Fitting an antibody to a charged surface on a STAS domain protein

A surface crowded with arginines and dotted with acids poses a chemical problem: its charged groups are already comfortable in water, so a binder must replace that water with well-placed partners. Here such a surface belongs to a STAS domain-containing protein from Phenylobacterium, and the binder is an antibody Fv. All structures and outcomes below are computed, and none has been confirmed by experiment.

Target, possibly one domain of the full protein: MGWRKLSGAGHAVVEVEGCLDSANCPEFQAFLADAAADAAARDEQLEIDLTHLREISSHGLRALACAQHEARRIVLTCPAGRVREILTISRLDSVFRVRAPAIHFVGPSGSVPDLPTSGPVSLSPAGPAPVRAAEA

Starting Fv: VH: EVQLVESGGGLIQPGGSLRLSCAASGLTFSGYAVSWVRQAPGKGLEWVSVIYAKGETDYADSVKGRFTISRDNSKNTLYLQMNSLRAEDTAVYYCARSENGLSSWGQGTLVTVSS VL: DIQMTQSPSSLSASVGDRVTITCQASQDIYEHLNWYQQKPGKAPKLLIYDADYLQTGVPSRFSGSGSGTDFTFTISSLQPEDIATYYCQQTYDVVKTFGQGTRLEIK

A model of the two together, with the target as the first chain:
């Protein structure tokens, strides 16, 4: 259970892990609103990294949605799985750009790549949303 | 209606100093990042410096230590103090306010550094 | 600094043509890329932000796409008023590097 802000060149990242529930969401919502306001003041994107988030309640979804009051350029990084499905059911993937986490290859010296013998191999890094019409 | 107007450009010798101003009307600088971008004659755009809403600043390496960006929100004005000017600083200097990128631009002021 | 390389450096096209300009970053910048138009003698104008969002008031014939290192800017049907130089800019790094520009002329 926890969250932290990483400062970096050109954008900010809030990493979230564990479970977002009714007990911790008031603190999380306040933290996220502050991070979003800071990003907006710098005209920077805020990334909310949900890669290690296992569970999210309706209170957690509300905290995410409320952050958009402070900043318009928010991206959610979220792997395929239960949290991603909840973002879709709640339609937060219509509010925010959602991308998958980057796939990190660690190739040993002289390594042989794993090749599929009978099934697909998922090696794709996450990309941004498809090209879409501008907001009027 | 919305205007950013740069001033203070001119001809200066190498090693000299100039102070550029950018006055805004129809929009506010307070609460927004505001930047200087320059363009040498016949060349492309080069980002120079930014001052953020909370007062932090960043600079391109080529000007760091010689240029100082500042703002006066009560006058809705951005400044660029340019010291130790070099021939390669010759350019049109634009001010721009950021809102999802450099969304509002002035028309620029020419700085010529020549002996 | 992150280097931004545009292709082509210049091009000439006819009214009604589909025009494509590309921009390549020297490292992954995700979607942190903007496109600007600069008409001769004028200040630049923001067209596209964050790779594919159209700025308010910009005609819908302009679009952008891409992520990572490879980005594309498209004019679906070229108009006479689109004579300009087009610049990409990465916004991932603190130093917001521009591409060298692409000069577009009408035949």
């Amino acid at each position: 259970m926890g969250w932290r802000k990483l400062s970096g060149a050109g954008h900010a990242v809030v990493e979230v892990e564990g479970c977002l529930d009714s007990a911790n969401c008031p603190e999380f919502q306040a933290f996220l609103a502050d991070a979003a306001a800071d990003a907006a003041a710098r005209d920077e994107q805020l990334e909310i990294d949900l890669t290690h988030l296992r569970e999210i309640s309706s209170h957690g979804l509300r905290a995410l949605a409320c952050a958009q009051h402070e900043a318009r350029r928010i991206v959610l990084t979220c792997p395929a799985g239960r949290v991603r499905e909840i973002l879709t059911i709640s339609r937060l993937d219509s509010v925010f750009r959602v991308r998958a986490p980057a796939i990190h290859f660690v190739g040993p010296s002289g390594s042989v790549p794993d090749l599929p013998t009978s099934g697909p191999v998922s090696l794709s890094p996450a990309g941004p949303a498809p090209v879409r019409a501008a907001e009027a | 209606e919305v205007q950013l107007v740069e001033s203070g450009g001119g001809l200066i010798q190498p090693g000299g100093s100039l102070r550029l101003s950018c006055a805004a009307s129809g929009l506010t600088f307070s609460g927004y990042a505001v930047s200087w971008v320059r363009q040498a004659p016949g060349k492309g755009l080069e980002w120079v410096s930014v001052i953020y809403a909370k007062g932090e600043t960043d600079y391109a390496d080529s000007v760091k230590g010689r240029f100082t960006i500042s703002r006066d929100n009560s006058k809705n004005t951005l400044y660029l103090q340019m010291n130790s000017l070099r021939a390669e600083d010759t350019a049109v200097y634009y001010c721009a306010r950021s809102e999802n990128g450099l969304s509002s631009w002035g028309q620029g002021t020419l700085v010529t550094v020549s002996s | 600094d992150i280097q931004m390389t545009q292709s082509p450096s210049s091009l000439s096209a006819s009214v009604g043509d589909r025009v494509t300009i590309t921009c390549q970053a020297s490292q992954d910048i995700y979607e942190h890329l903007n496109w600007y138009q600069q008409k001769p003698g004028k200040a630049p104008k923001l067209l596209i932000y964050d790779a594919d969002y159209l700025q308010t008031g910009v005609p819908s014939r302009f679009s952008g796409s891409g992520s990572g290192t490879d980005f594309t800017f498209t004019i679906s049907s070229l108009q006479p008023e689109d004579i300009a130089t087009y610049y990409c800019q990465q916004t991932y790094d603190v130093v917001k590097t521009f591409g060298q520009g692409t000069r577009l002329e009408i035949k």

Binder residues carry HC (heavy chain) or LC (light chain) and are numbered sequentially along each chain; unprefixed residues are the target's. Initially, the HC loops meet D38, A41, R42, D43, R72 and R73, while the LC loops meet G10, H11, Q45, R73, R97 and R99. Each trial modifies the baseline, the best design so far.

Q: Would one expect LC L54I to bind less well than the baseline?

A: No, comparable binding is predicted. In CDR-L2, leucine has no lasting target contact, whereas isoleucine rests against V131 in a shifted pose. The added hydrophobic contact brings no evident benefit, and the baseline stays.

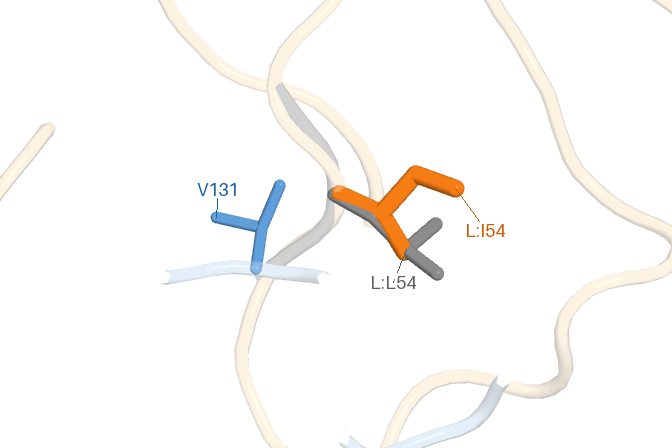
LC L54I near V131, with the old binder overlaid on the new pose, the old side chain gray, the new one orange and target residues blue. Here and below, any dashes link polar atoms that lie close in one sampled model; some don't hold up in repeat predictions, and the text doesn't count them.

Q: Does LC D52T hurt or help?

A: It hurts predicted binding greatly. This CDR-L2 aspartate forms a salt bridge with R97, and without it the model cannot place the binder reliably. Threonine can hydrogen-bond but is uncharged, which suggests that the charge matters. LC D52 stays.

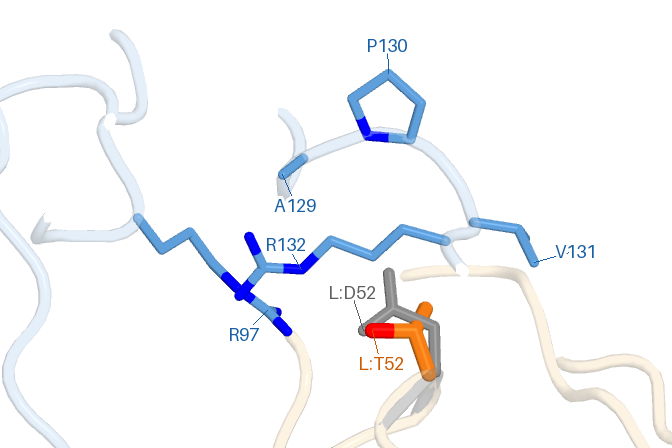
LC D52T overlaid on the earlier pose, with R97 and A129 through R132.

Q: Is LC V94I a stronger or weaker binder than the baseline?

A: Neither; the prediction puts them on par. Valine in CDR-L3 makes no consistent contact, and the slightly larger isoleucine only grazes A9, probably too little to matter. Valine is retained.

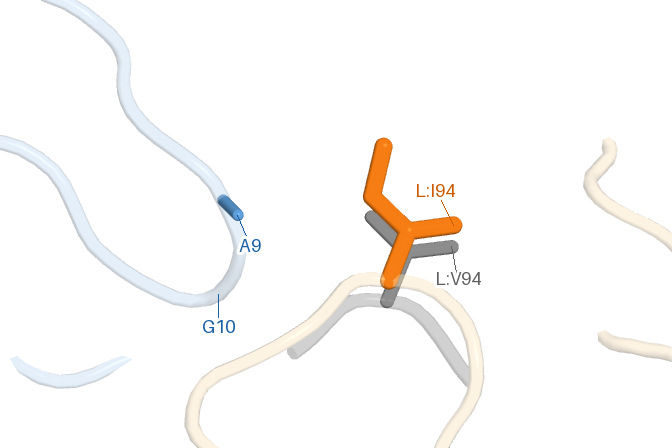
LC V94I beside A9 and G10.

Q: Should one anticipate weaker binding from HC Y52F + HC E56R?

A: Yes, far weaker binding is predicted, and the pair is dropped. Both CDR-H2 residues engage R42, tyrosine by packing and glutamate by a salt bridge. The variant has no dependable pose. Placing a positive charge near R42 is a plausible cause, but the lost tyrosine hydroxyl may contribute.

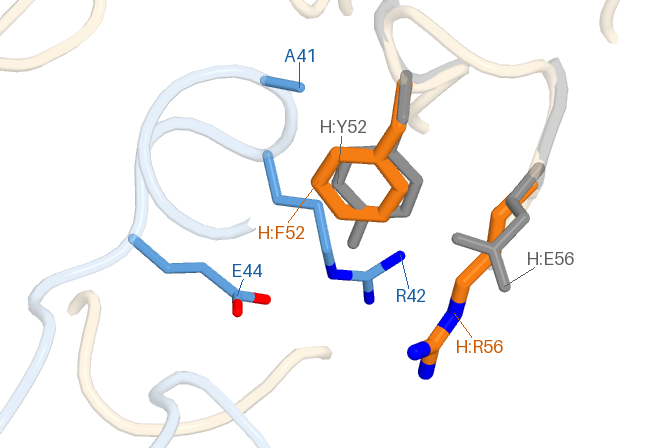
HC Y52F + HC E56R overlaid on the earlier pose, with A41, R42 and E44.

Q: Does HC A33V + LC Y92H hurt or help?

A: It helps in the prediction, and becomes the baseline. In CDR-H1, alanine only brushes A41, while the bulkier valine packs against R42 and D43. In CDR-L3, histidine preserves tyrosine's backbone hydrogen bond with G10. The pose shifts, and LC D52 gains a salt bridge with R132. Closer packing may explain the gain, though neither substitution is tested alone.

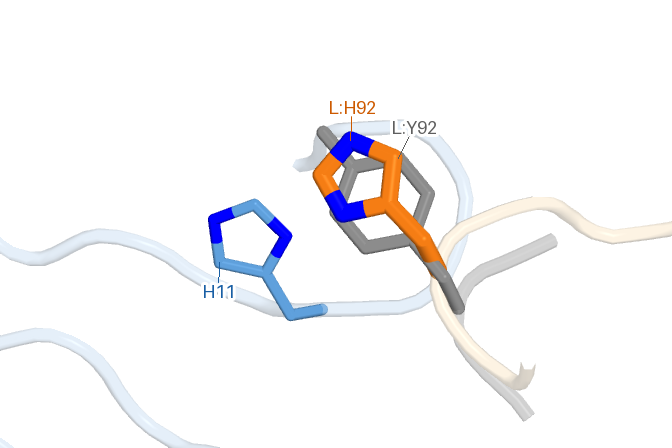
LC Y92H beside H11.

Q: Is HC G101S stronger or weaker than the baseline?

A: Weaker, as modelled, so glycine stays. The backbone of this CDR-H3 glycine hydrogen-bonds to D43, which serine scarcely reaches. As the binder moves, LC Y49 meets R72, but HC N100 packing on R73, LC H32 packing on H11 and the salt bridge from LC E31 to R99 are lost. A side chain here may disturb how the loop sits.

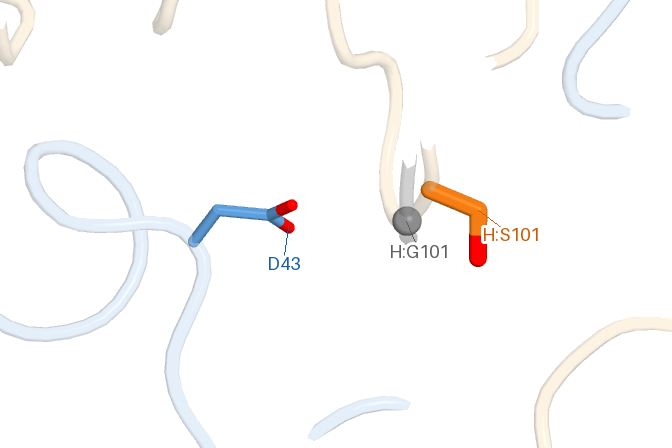
HC G101S beside D43.

Q: Would one expect LC V95P to bind less well?

A: No, better binding is predicted, and proline joins the baseline. Neither residue holds a contact with the target, so contacts do not explain this. Proline restricts the backbone and might steady CDR-L3.

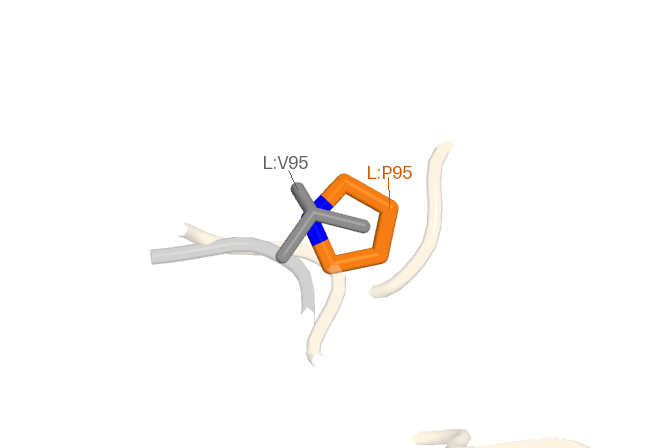
LC V95P, with no target residue close enough to draw.

Q: Does HC K54R + HC L102R + LC Y30K hurt or help?

A: It helps predicted binding, and all three are carried forward. In CDR-H2, HC R54 keeps lysine's salt bridge with D38 and packing on A41, and also packs against D38. Position HC 102 in CDR-H3 stays clear of the target. In CDR-L1, tyrosine lies against H11 and R99; lysine still packs on R99, despite their like charges, and forms a salt bridge with E47.

In the shifted pose, HC S98 trades packing on D43 for a hydrogen bond, LC H32 hydrogen-bonds to H11 and LC E31 packs on Q45, while LC H92 loses its bond with G10. Pairing with E47 is an attractive explanation, but credit cannot be divided.

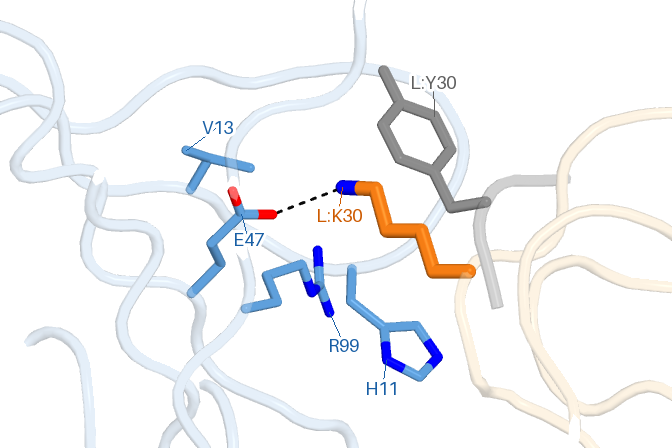
LC Y30K with H11, V13, E47 and R99.

Q: Is HC S98Y + LC E31L stronger or weaker?

A: Neither, by prediction, so the baseline stands. In CDR-H3, tyrosine replaces serine's hydrogen bond to D43 with packing. In CDR-L1, leucine gives up glutamate's hydrogen bond to Q45 and salt bridges with R97 and R99, and leans on V75 and R97 instead. The pose shifts, easing the like-charge encounter of LC K30 with R99. Packing may compensate for the lost polar bonds.

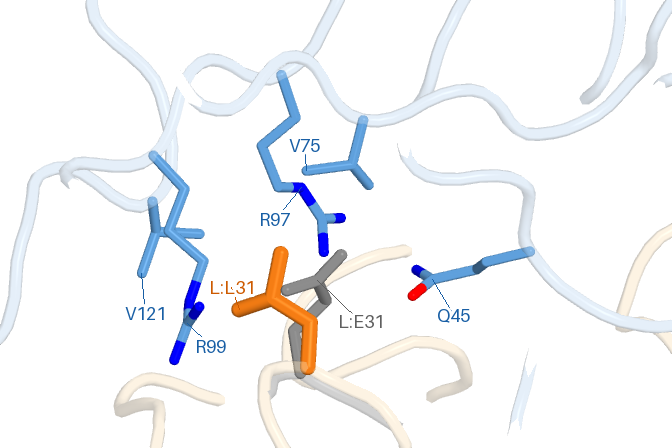
LC E31L with Q45, V75, R97 and R99, the old binder overlaid on the new pose.

Q: Should one anticipate weaker binding from HC R54G + LC K30R?

A: Yes, weaker binding is predicted, and neither is kept. Glycine forfeits the contacts with D38 and A41. LC R30 still pairs with E47 near R99, and reaches H11 and Q45. The shifted pose restores the bond from LC H92 to G10 but breaks those from LC H32 and LC T91 to H11. Leaving D38 unpaired is a likely cost, although it is not isolated.

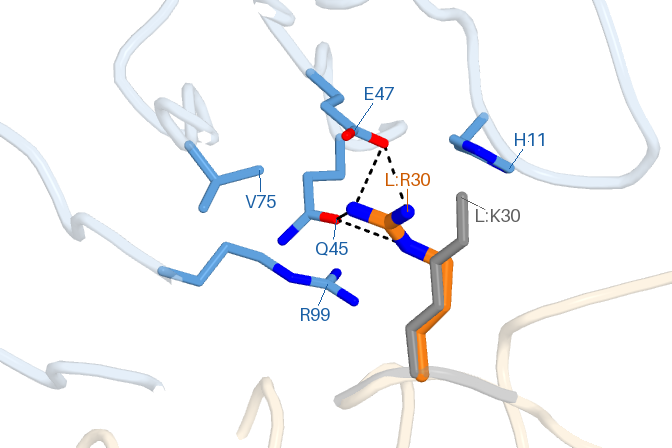
LC K30R with H11, Q45, E47 and R99, the old binder overlaid on the new pose.

Q: Does HC Y52N + LC E31I + LC D50S hurt or help?

A: It hurts severely in the prediction and is discarded, with no reliable pose. The ring against R42 goes, as do two acids, including LC D50 in CDR-L2, which forms a salt bridge with R73 and a backbone hydrogen bond to R97. Since a variant with LC L31 was tolerated, the other two losses are the likelier culprits.

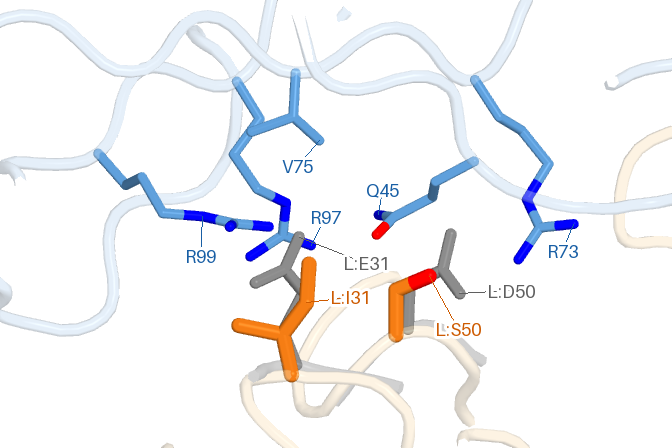
LC E31I + LC D50S overlaid on the earlier pose, with Q45, R73, R97 and R99.

Q: Is HC V33D + HC N100W + HC G101R stronger or weaker?

A: Far weaker, as computed, so the baseline holds. All three original residues meet D43, valine by packing and the CDR-H3 pair through backbone hydrogen bonds. The variant cannot be placed with confidence. An acid beside D43 could repel it, and two bulky side chains could crowd the loop.

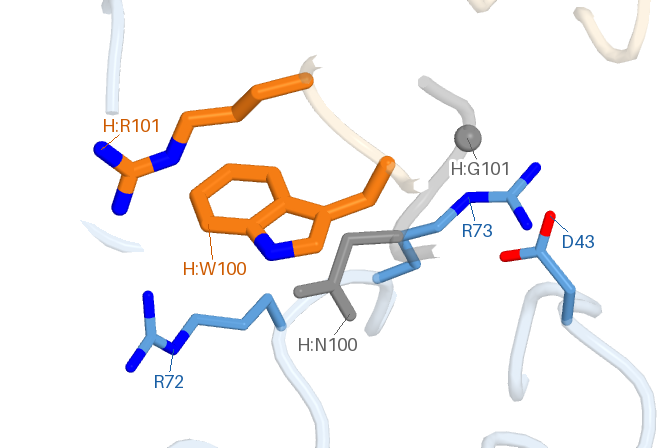
HC N100W + HC G101R overlaid on the earlier pose, with D43, R72 and R73.

Q: Would one expect HC E99R + LC E31A + LC T91A to bind less well?

A: Yes, weaker binding is predicted, and the set is dropped. Either residue at HC 99 in CDR-H3 only skims D43, and LC A91 in CDR-L3 preserves the backbone bond to H11. LC A31 loses glutamate's contacts without supplying leucine's packing, a possible cause. The binder shifts, LC K30 leaves R99, and LC Y53 gains a hydrogen bond to R97.

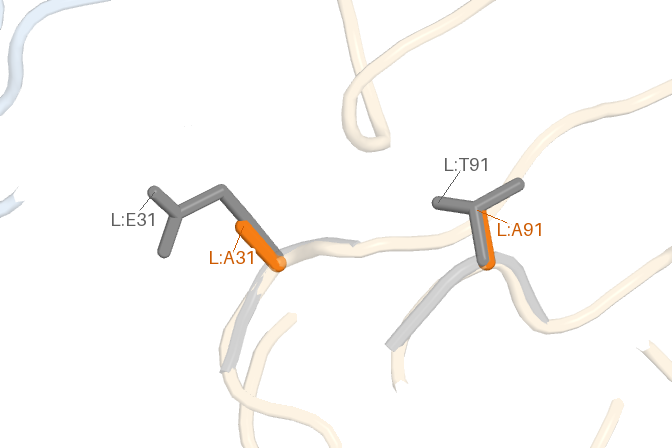
LC E31A + LC T91A, the old binder overlaid on the new pose, with no target residue close enough to draw.

Q: Does LC Q55H + LC H92Y hurt or help?

A: It hurts predicted binding, so both are left out. Neither residue at LC 55 in CDR-L2 engages the target. LC H92 lightly touches G10 and H11, whereas tyrosine packs against H11, and the shifted pose loses the hydrogen bonds from LC H32 and LC T91 to H11. The larger ring may displace these partners.

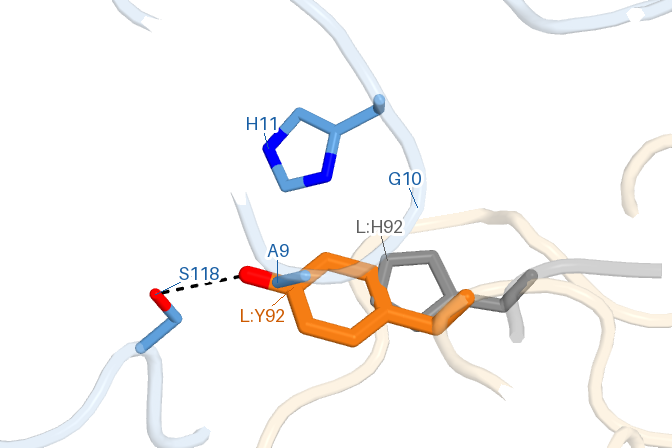
LC H92Y with A9, G10, H11 and S118.

Q: Is HC Y52F + HC G101Q + LC D93E stronger or weaker?

A: Much weaker, in the prediction, and it is not adopted. Phenylalanine still packs on R42. Glutamine keeps the backbone bond to D43, adds a bond to that residue's backbone, and packs on D43 and R73. In CDR-L3, glutamate loosens aspartate's contact with A9. Meanwhile the pose shifts, separating LC K30 from E47 and costing LC H32 its bond to H11 and LC E31 its packing on Q45. Local gains seem to be outweighed by distant losses.

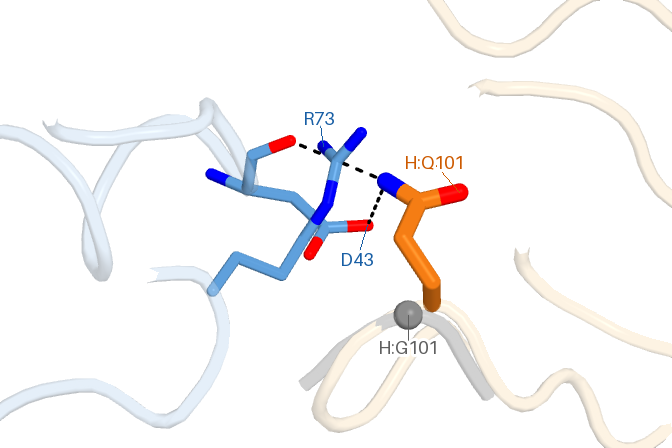
HC G101Q with D43 and R73.

The best design overall is HC A33V + HC K54R + HC L102R + LC Y30K + LC Y92H + LC V95P, with a confidently modelled interface and far better predicted binding than the start.

Its sequence: VH: EVQLVESGGGLIQPGGSLRLSCAASGLTFSGYVVSWVRQAPGKGLEWVSVIYARGETDYADSVKGRFTISRDNSKNTLYLQMNSLRAEDTAVYYCARSENGRSSWGQGTLVTVSS VL: DIQMTQSPSSLSASVGDRVTITCQASQDIKEHLNWYQQKPGKAPKLLIYDADYLQTGVPSRFSGSGSGTDFTFTISSLQPEDIATYYCQQTHDVPKTFGQGTRLEIK

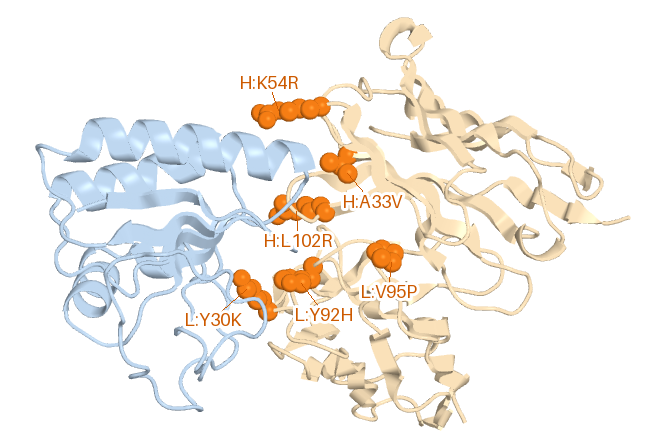
The final complex, with the target pale blue, the binder pale orange and side chains that differ from the start as orange spheres.

What does this target want? The predictions favor acids facing its arginines, most clearly LC D52 at R97 and R132, and probably LC D50 at R73. They favor bases facing its acids, HC R54 at D38 and LC K30 at E47, though these arrived together. LC 31 appears to need either glutamate's polar bonds or leucine's packing.

Around R42 and D43, the favored arrangement is HC V33 and HC Y52 for packing, with HC N100 and HC G101 supplying backbone hydrogen bonds. Near H11, it is hydrogen bonding from LC H32 and LC T91, with histidine at LC 92 and, away from the target, proline at LC 95.

The predictions argue against neutralizing LC D52, adding a side chain at HC 101 and, less certainly, placing like charges against R42 or D43. Extra contacts at one position count for little when the resulting pose breaks bonds elsewhere.